Engineer: The target is a pentapeptide repeat-containing protein from Actinomycetes: MSGSYFSEASAIQADFHGTDLFMADLSDADLRGAQFAQANLTGSDLTNALLADEDGTNAANFRGAVADATTKWPTDFDPAQAGVEDVTDSASEMANSTDE

The starting antibody Fv is: VH: EVQLVQSGAEVKKPGESLKISCKGSGYNFDNFFIGWVRQMPGKGLEWMGIIDPYDSDTRYSPSFQGQVTISADKSISTAYLQWSSLKASDTAMYYCARASPFLRYNSFYIWGQGTMVTVSS VL: DIQMTQSPSTLSASVGDRVTITCRASQSIGNYLAWYQQRPGKAPKLLIYKASTLRSGVPSRFSGSGSGTEFTLTISSLQPDDFATYYCQHYDYKTRRFTFGQGTKVEIK

Folding the sequences together gives this model.
Amino acid sequence: MSGSYFSEASAIQADFHGTDLFMADLSDADLRGAQFAQANLTGSDLTNALLADEDGTNAANFRGAVADATTKWPTDFDPAQAGVEDVTDSASEMANSTDE
Amino acid sequence: EVQLVQSGAEVKKPGESLKISCKGSGYNFDNFFIGWVRQMPGKGLEWMGIIDPYDSDTRYSPSFQGQVTISADKSISTAYLQWSSLKASDTAMYYCARASPFLRYNSFYIWGQGTMVTVSS
Amino acid sequence: DIQMTQSPSTLSASVGDRVTITCRASQSIGNYLAWYQQRPGKAPKLLIYKASTLRSGVPSRFSGSGSGTEFTLTISSLQPDDFATYYCQHYDYKTRRFTFGQGTKVEIK
């Protein structure tokens, strides 16, 4: 699913568990109830995605998802509070060490 | 229906311990934060602390750090507030309330009915 | 710590009056402010979040405005059910800490 195009898609309750969504375009998608546990969201774009109903019901599950500093989130979403693992330093360090 | 149902009113003496409960139903309990709010008679709302029932990560107001213990048992969808040694000044209404696990503008959308705790000699 | 100060502490009003309640933050909080209503003997009820967004099911006579350090709750035409105490609240997502204002009691004149 790396580099996949889902912009404006309806992906309600979609199962992305363990899916490689590297650099995927999820902008403006309806992701309520979607499951992202262990998904790779590094570089992906979730700008304006709908992640939950008003009071947090039917929320997408991001616990254990992986993201980095290039991942784009909806306004007012807090990935750390939601249980997203930020691998910016680890991924950067890994890439630097393996370039040789 | 989403509900938070709290345990019944308590009348205690200074020095006694107490544990009050807040049971969630109609939703996945460990997907939301639970906060505790004190209201002393005739006074305003005071936030005491919040817990993520998923991993028991707990944050306290500085005014209540070390004064109470907040805990949760997600297997029975229940959060707790407890005192090891009550004081007369703990006489108050105690509310539990549910908050979002990921919103930066977070608020308490759902409230329990409250538990009145009276501590007198 | 961020302090939230409400004014006035108490106000007297009649049914039909326009009522304005102010909440001031000790430092800028953007629009991360909520308003609650608490009727006597009842649990608080969320009215407004993100300073100006009305919660679904809340009557349109309630509105919120402001950003930064100064916020207002307005009741355009006070109804009998609106005699209650109102609280503002800020959430600091970096620390997961909530702070309430001290409350404003709206009483019948």

Analyst: Every structure and binding effect here is computed, not measured.

Engineer: Numbering sequentially along each chain, what does heavy F102G do?

Analyst: F102, in CDR-H3, rests against the target's A52, A59, F77 and A82. Predicted affinity falls sharply. Glycine keeps the backbone hydrogen bond to D78 but none of the packing, probably leaving a hydrophobic patch uncovered.

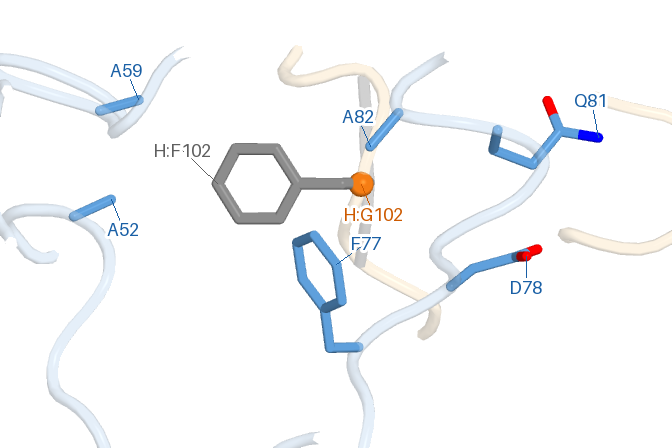
Heavy F102G near target A52, A59, F77 and A82, with the old side chain gray, the new one orange and target residues blue. These views use one predicted model apiece and draw its polar contacts as dashes; the text follows the consensus of the predictions, so the two can differ.

Engineer: And heavy P101Q, next door?

Analyst: The proline's backbone hydrogen-bonds to the target's Q81. Computed binding is essentially unchanged. Glutamine bonds to R63 instead, apparently an even trade, so the starting design remains the template.

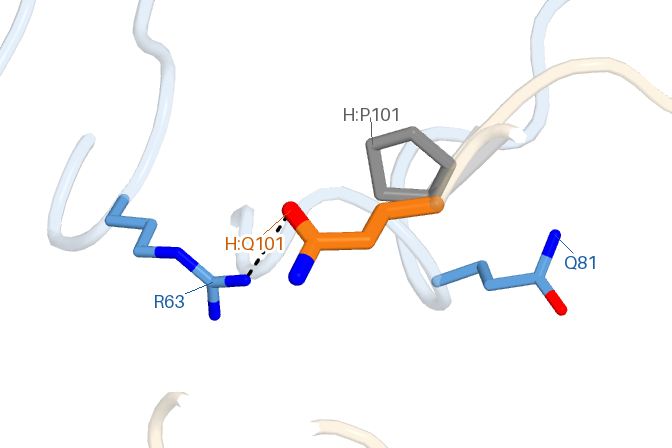
Heavy P101Q with target R63 and Q81.

Engineer: What about heavy F102Y with light Y93K?

Analyst: F102 covers that hydrophobic patch, while Y93, in CDR-L3, only grazes the target's D78 and Q81. The modelled interface deteriorates badly. No reliable pose emerges, so neither mutation can be singled out.

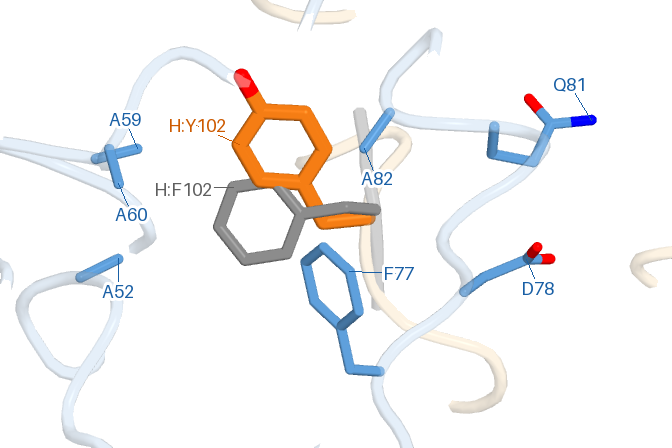
Heavy F102Y with target A52, A59, F77 and A82.

Engineer: How does heavy Y105M fare?

Analyst: Y105, in CDR-H3, lies against the target's D76. Predicted affinity decreases steeply, and the complex has no dependable pose. Perhaps flexible methionine cannot support the loop as a flat ring does.

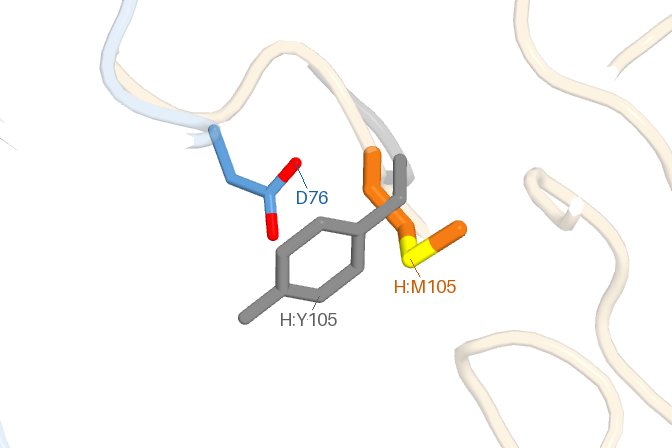
Heavy Y105M beside target D76.

Engineer: Take heavy Y109R with light S56G.

Analyst: Y109, in CDR-H3, packs against the target's E54 and D55, and S56, in CDR-L2, hydrogen-bonds to E54 through backbone and side chain. Computed binding goes down a long way. Arginine reaches the E54 backbone and still touches D55, but glycine hardly meets E54. Losing the serine's bonds may matter, though the two effects are entangled.

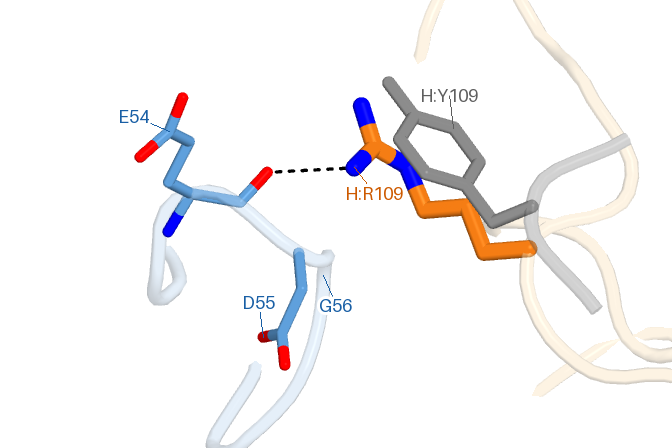
Heavy Y109R with target E54, D55 and G56.

Engineer: And heavy R104K/Y109D?

Analyst: R104, in CDR-H3, runs along the target's D76, F77 and D78, bonding to the backbone of D76 and F77. Y109 sits on E54 and D55. This design is predicted to bind more weakly. Lysine keeps the packing but loses the F77 bond, and aspartate makes no lasting contact, plausibly repelled by the acidic pair. Either could be responsible.

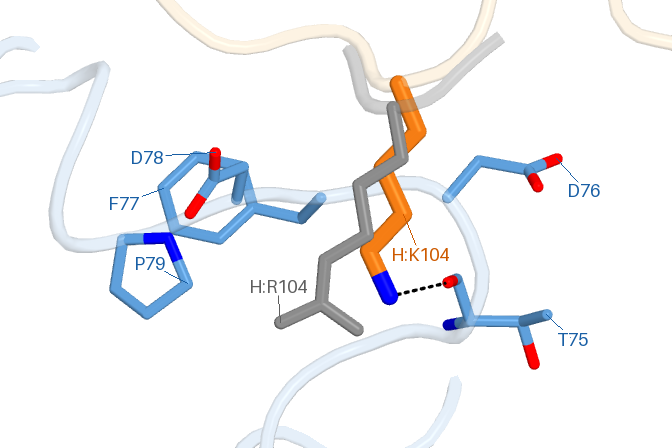
Heavy R104K with target D76, F77 and D78.

Engineer: What happens with heavy F102L?

Analyst: This again replaces the ring on A52, A59, F77 and A82. Predicted affinity increases, and the design becomes the template. Leucine keeps the F77 packing and D78 backbone bond, and light Y93 settles against D78. Leucine touches less, so contacts alone don't explain the gain; a smaller hydrophobic group may seat more comfortably.

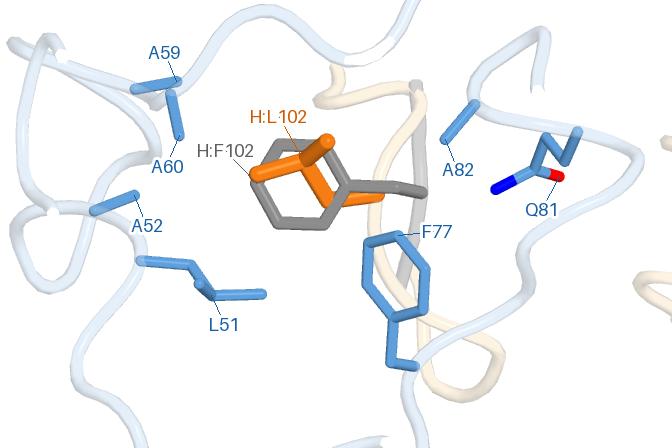
Heavy F102L among target L51, A52, A59, F77 and A82.

Engineer: Suppose we add heavy I110F.

Analyst: I110, at the end of CDR-H3, only brushes the target's D55. The modelled interface improves. Phenylalanine packs against D55, probably because the larger ring spans a gap, although heavy Y109 loses a bond to the E54 backbone. The template now carries heavy F102L/I110F.

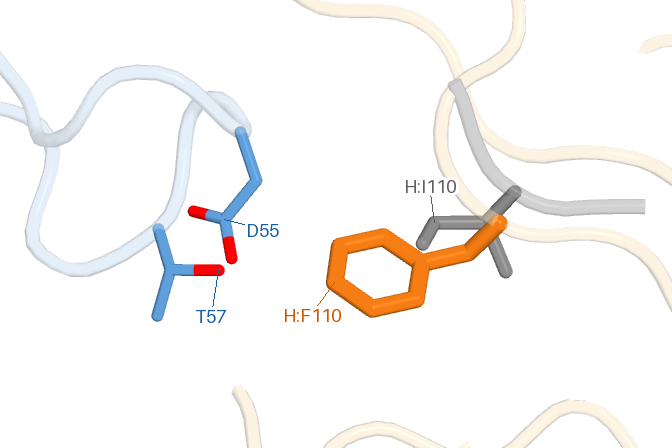
Heavy I110F with target D55 and T57.

Engineer: How about light Y32E/Y93D?

Analyst: Y32, in CDR-L1, hydrogen-bonds to the target's D76, and Y93 leans on D78. Predicted affinity falls heavily. Glutamate finds no stable partner, aspartate sits close to the like-charged D78, and heavy R104 loses its salt bridge there. Repulsion from this acidic stretch is a likely cause.

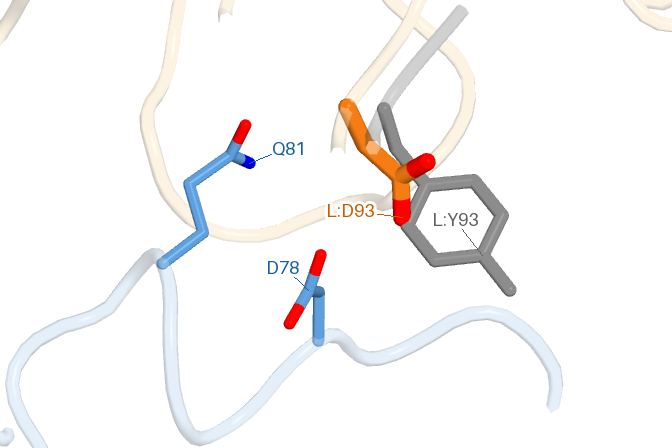
Light Y93D with target D78 and Q81.

Engineer: And light Y49T/R96L?

Analyst: Y49, a framework residue, both packs against and hydrogen-bonds to the target's E54. R96, in CDR-L3, scarcely reaches Q81. Computed binding goes down. Leucine packs against Q81, but threonine loses hold of the target, so the new contact may not repay the loss at E54.

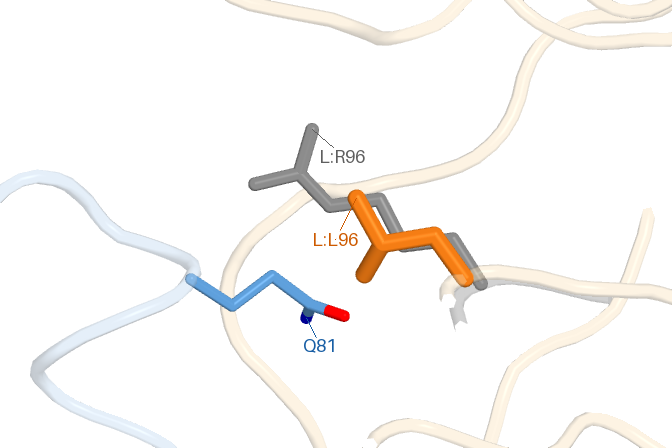
Light R96L beside target Q81.

Engineer: What does heavy L102Y do by itself?

Analyst: The template's leucine contacts the target's F77 and bonds to the D78 backbone. The design is predicted to bind much more weakly. Tyrosine packs against A59, F77 and A82, but heavy D30, P101 and L103 all lose contacts. Since phenylalanine is tolerated, the added hydroxyl probably fits this hydrophobic site poorly and displaces the neighbours.

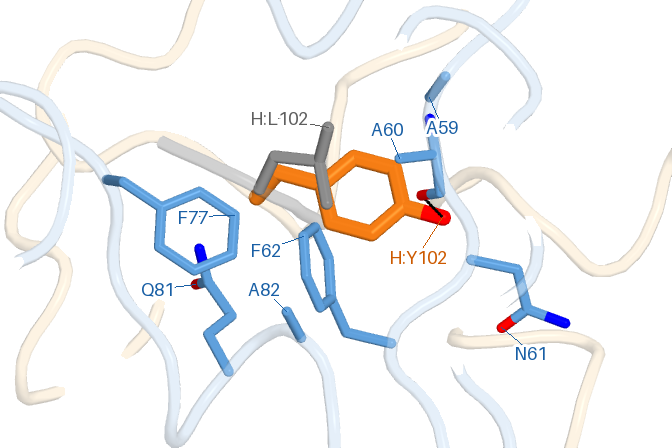
Heavy L102Y with target A59, F62, F77 and A82.

Engineer: What about light R55Y?

Analyst: R55, in CDR-L2, makes only glancing contact with the target's E54. Predicted affinity decreases. Tyrosine does pack against E54, so the contacts don't account for this. Removing a positive charge near E54 and D55 may cost more than the packing brings.

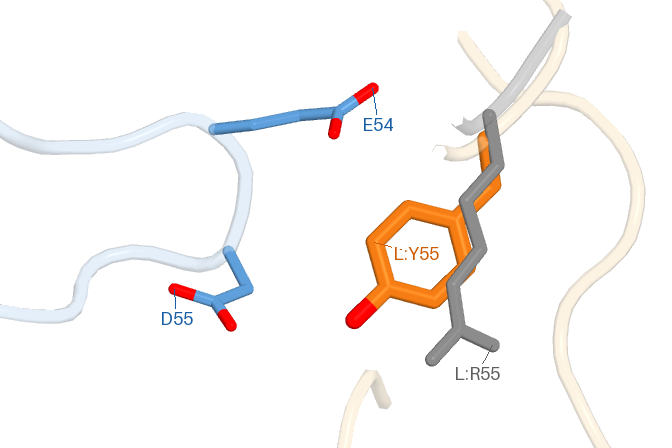
Light R55Y with target E54 and D55.

Engineer: Consider heavy F32Y/P101V.

Analyst: F32, in CDR-H1, rests on the target's G56 and A59, while P101's backbone bonds to Q81 and A82. Predicted affinity rises, and both mutations join the template. Tyrosine keeps the packing and adds hydrogen bonds to the backbone of G56, N58 and A59, and heavy N31 now engages A59, A60 and N61. Valine preserves the proline's bonds. The hydroxyl is an appealing explanation, but neither mutation appears alone.

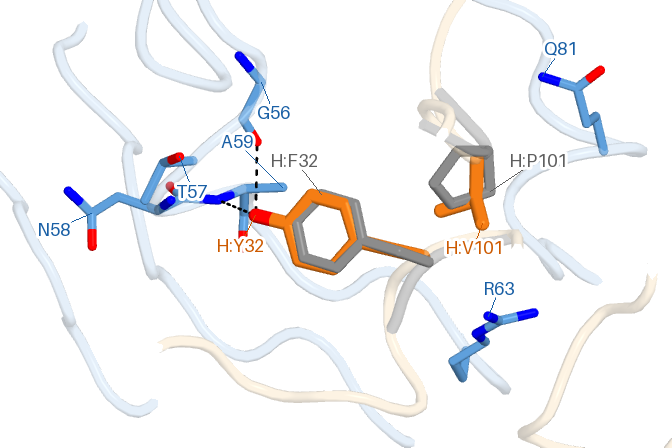
Heavy F32Y/P101V with target G56, N58, A59 and Q81.

Engineer: Does heavy Y54W change anything?

Analyst: Y54, in CDR-H2, lies against the target's R63. Computed binding holds about level. Tryptophan makes the same contact, and heavy V101 also touches R63. Either ring seems adequate against the arginine, and the template keeps tyrosine.

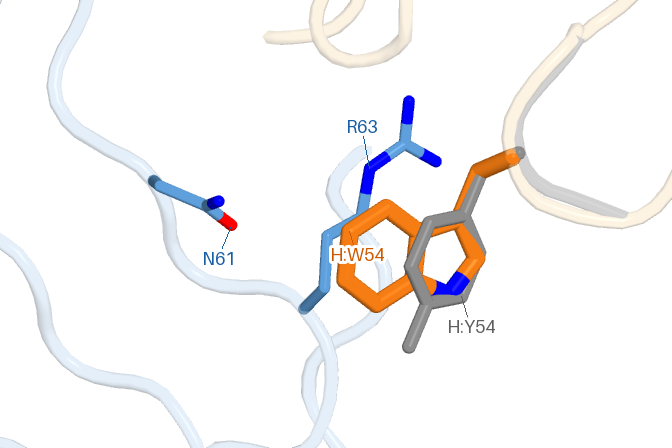
Heavy Y54W with target N61 and R63.

Engineer: And heavy Y109R with light Y93V?

Analyst: Y109 bonds to the target's E54 and packs against it and D55, while Y93 contacts D78. Predicted affinity barely moves, so the template stays. Arginine bonds to the E54 backbone and touches D55, and valine meets D78 and Q81, but light Y49 lets go of E54. Gains and losses may cancel. This hints that S56G drove the earlier drop with Y109R, although the templates differ.

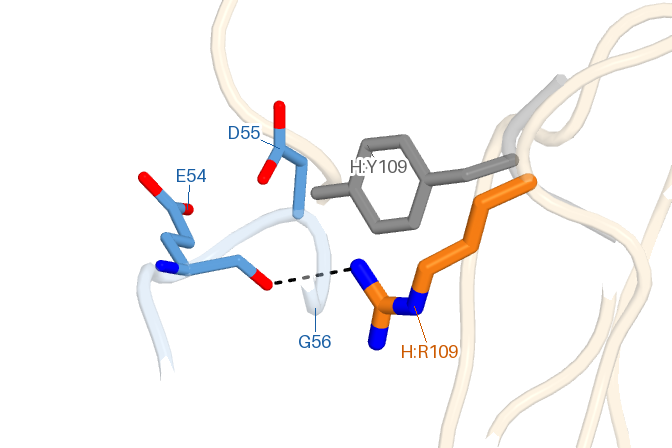
Heavy Y109R with target E54, D55 and G56.

Engineer: What comes of heavy R104N?

Analyst: R104 bonds to the backbone of the target's D76 and F77 and forms a salt bridge with D78. The modelled interface deteriorates severely, leaving no trustworthy pose. Short, neutral asparagine presumably supplies neither the reach nor the charge this acidic stretch favors.

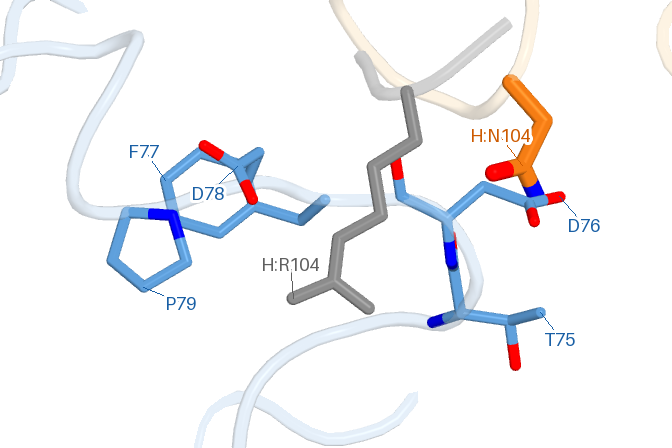
Heavy R104N, laid onto the template's pose, with target D76, F77 and D78.

Engineer: Which design is best overall?

Analyst: Heavy F32Y/P101V/F102L/I110F, with the light chain unchanged. It is predicted to bind far more tightly than the start, with a confidently modelled interface: VH: EVQLVQSGAEVKKPGESLKISCKGSGYNFDNYFIGWVRQMPGKGLEWMGIIDPYDSDTRYSPSFQGQVTISADKSISTAYLQWSSLKASDTAMYYCARASVLLRYNSFYFWGQGTMVTVSS VL: DIQMTQSPSTLSASVGDRVTITCRASQSIGNYLAWYQQRPGKAPKLLIYKASTLRSGVPSRFSGSGSGTEFTLTISSLQPDDFATYYCQHYDYKTRRFTFGQGTKVEIK

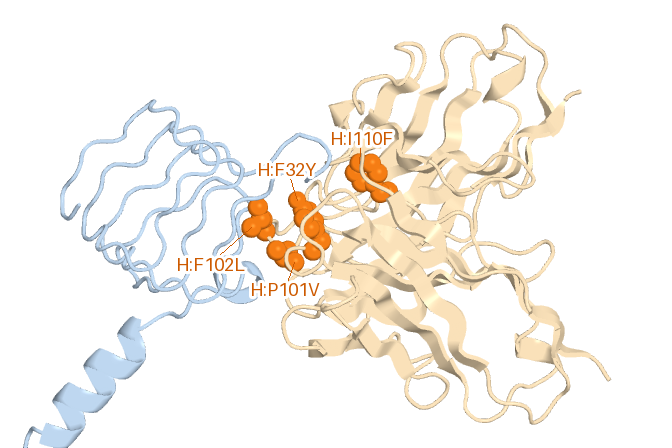
The whole final complex, with the target pale blue, the binder pale orange and side chains that differ from the start as orange spheres.

Engineer: So what does this target want from a binder?

Analyst: The predictions favor a compact hydrophobic side chain at heavy 102, where leucine finally nestles among the target's L51, A59, F62 and F77. Glycine and tyrosine both do poorly there. Along the target's D76 to D78, they favor arginine at heavy 104 and tyrosine at heavy 105, supported by light Y32 and K50.

Around the target's E54 and D55, they favor phenylalanine at heavy 110, a positive charge at light 55, and probably the hydrogen bonds of light Y49 and S56. Tyrosine at heavy 32, adopted together with valine at 101, suits the target's backbone from G56 to A59. Heavy 101 and 54 appear more forgiving.

The predictions argue against placing acidic side chains near either acidic stretch, shortening heavy R104, or assuming that an extra contact means a better design.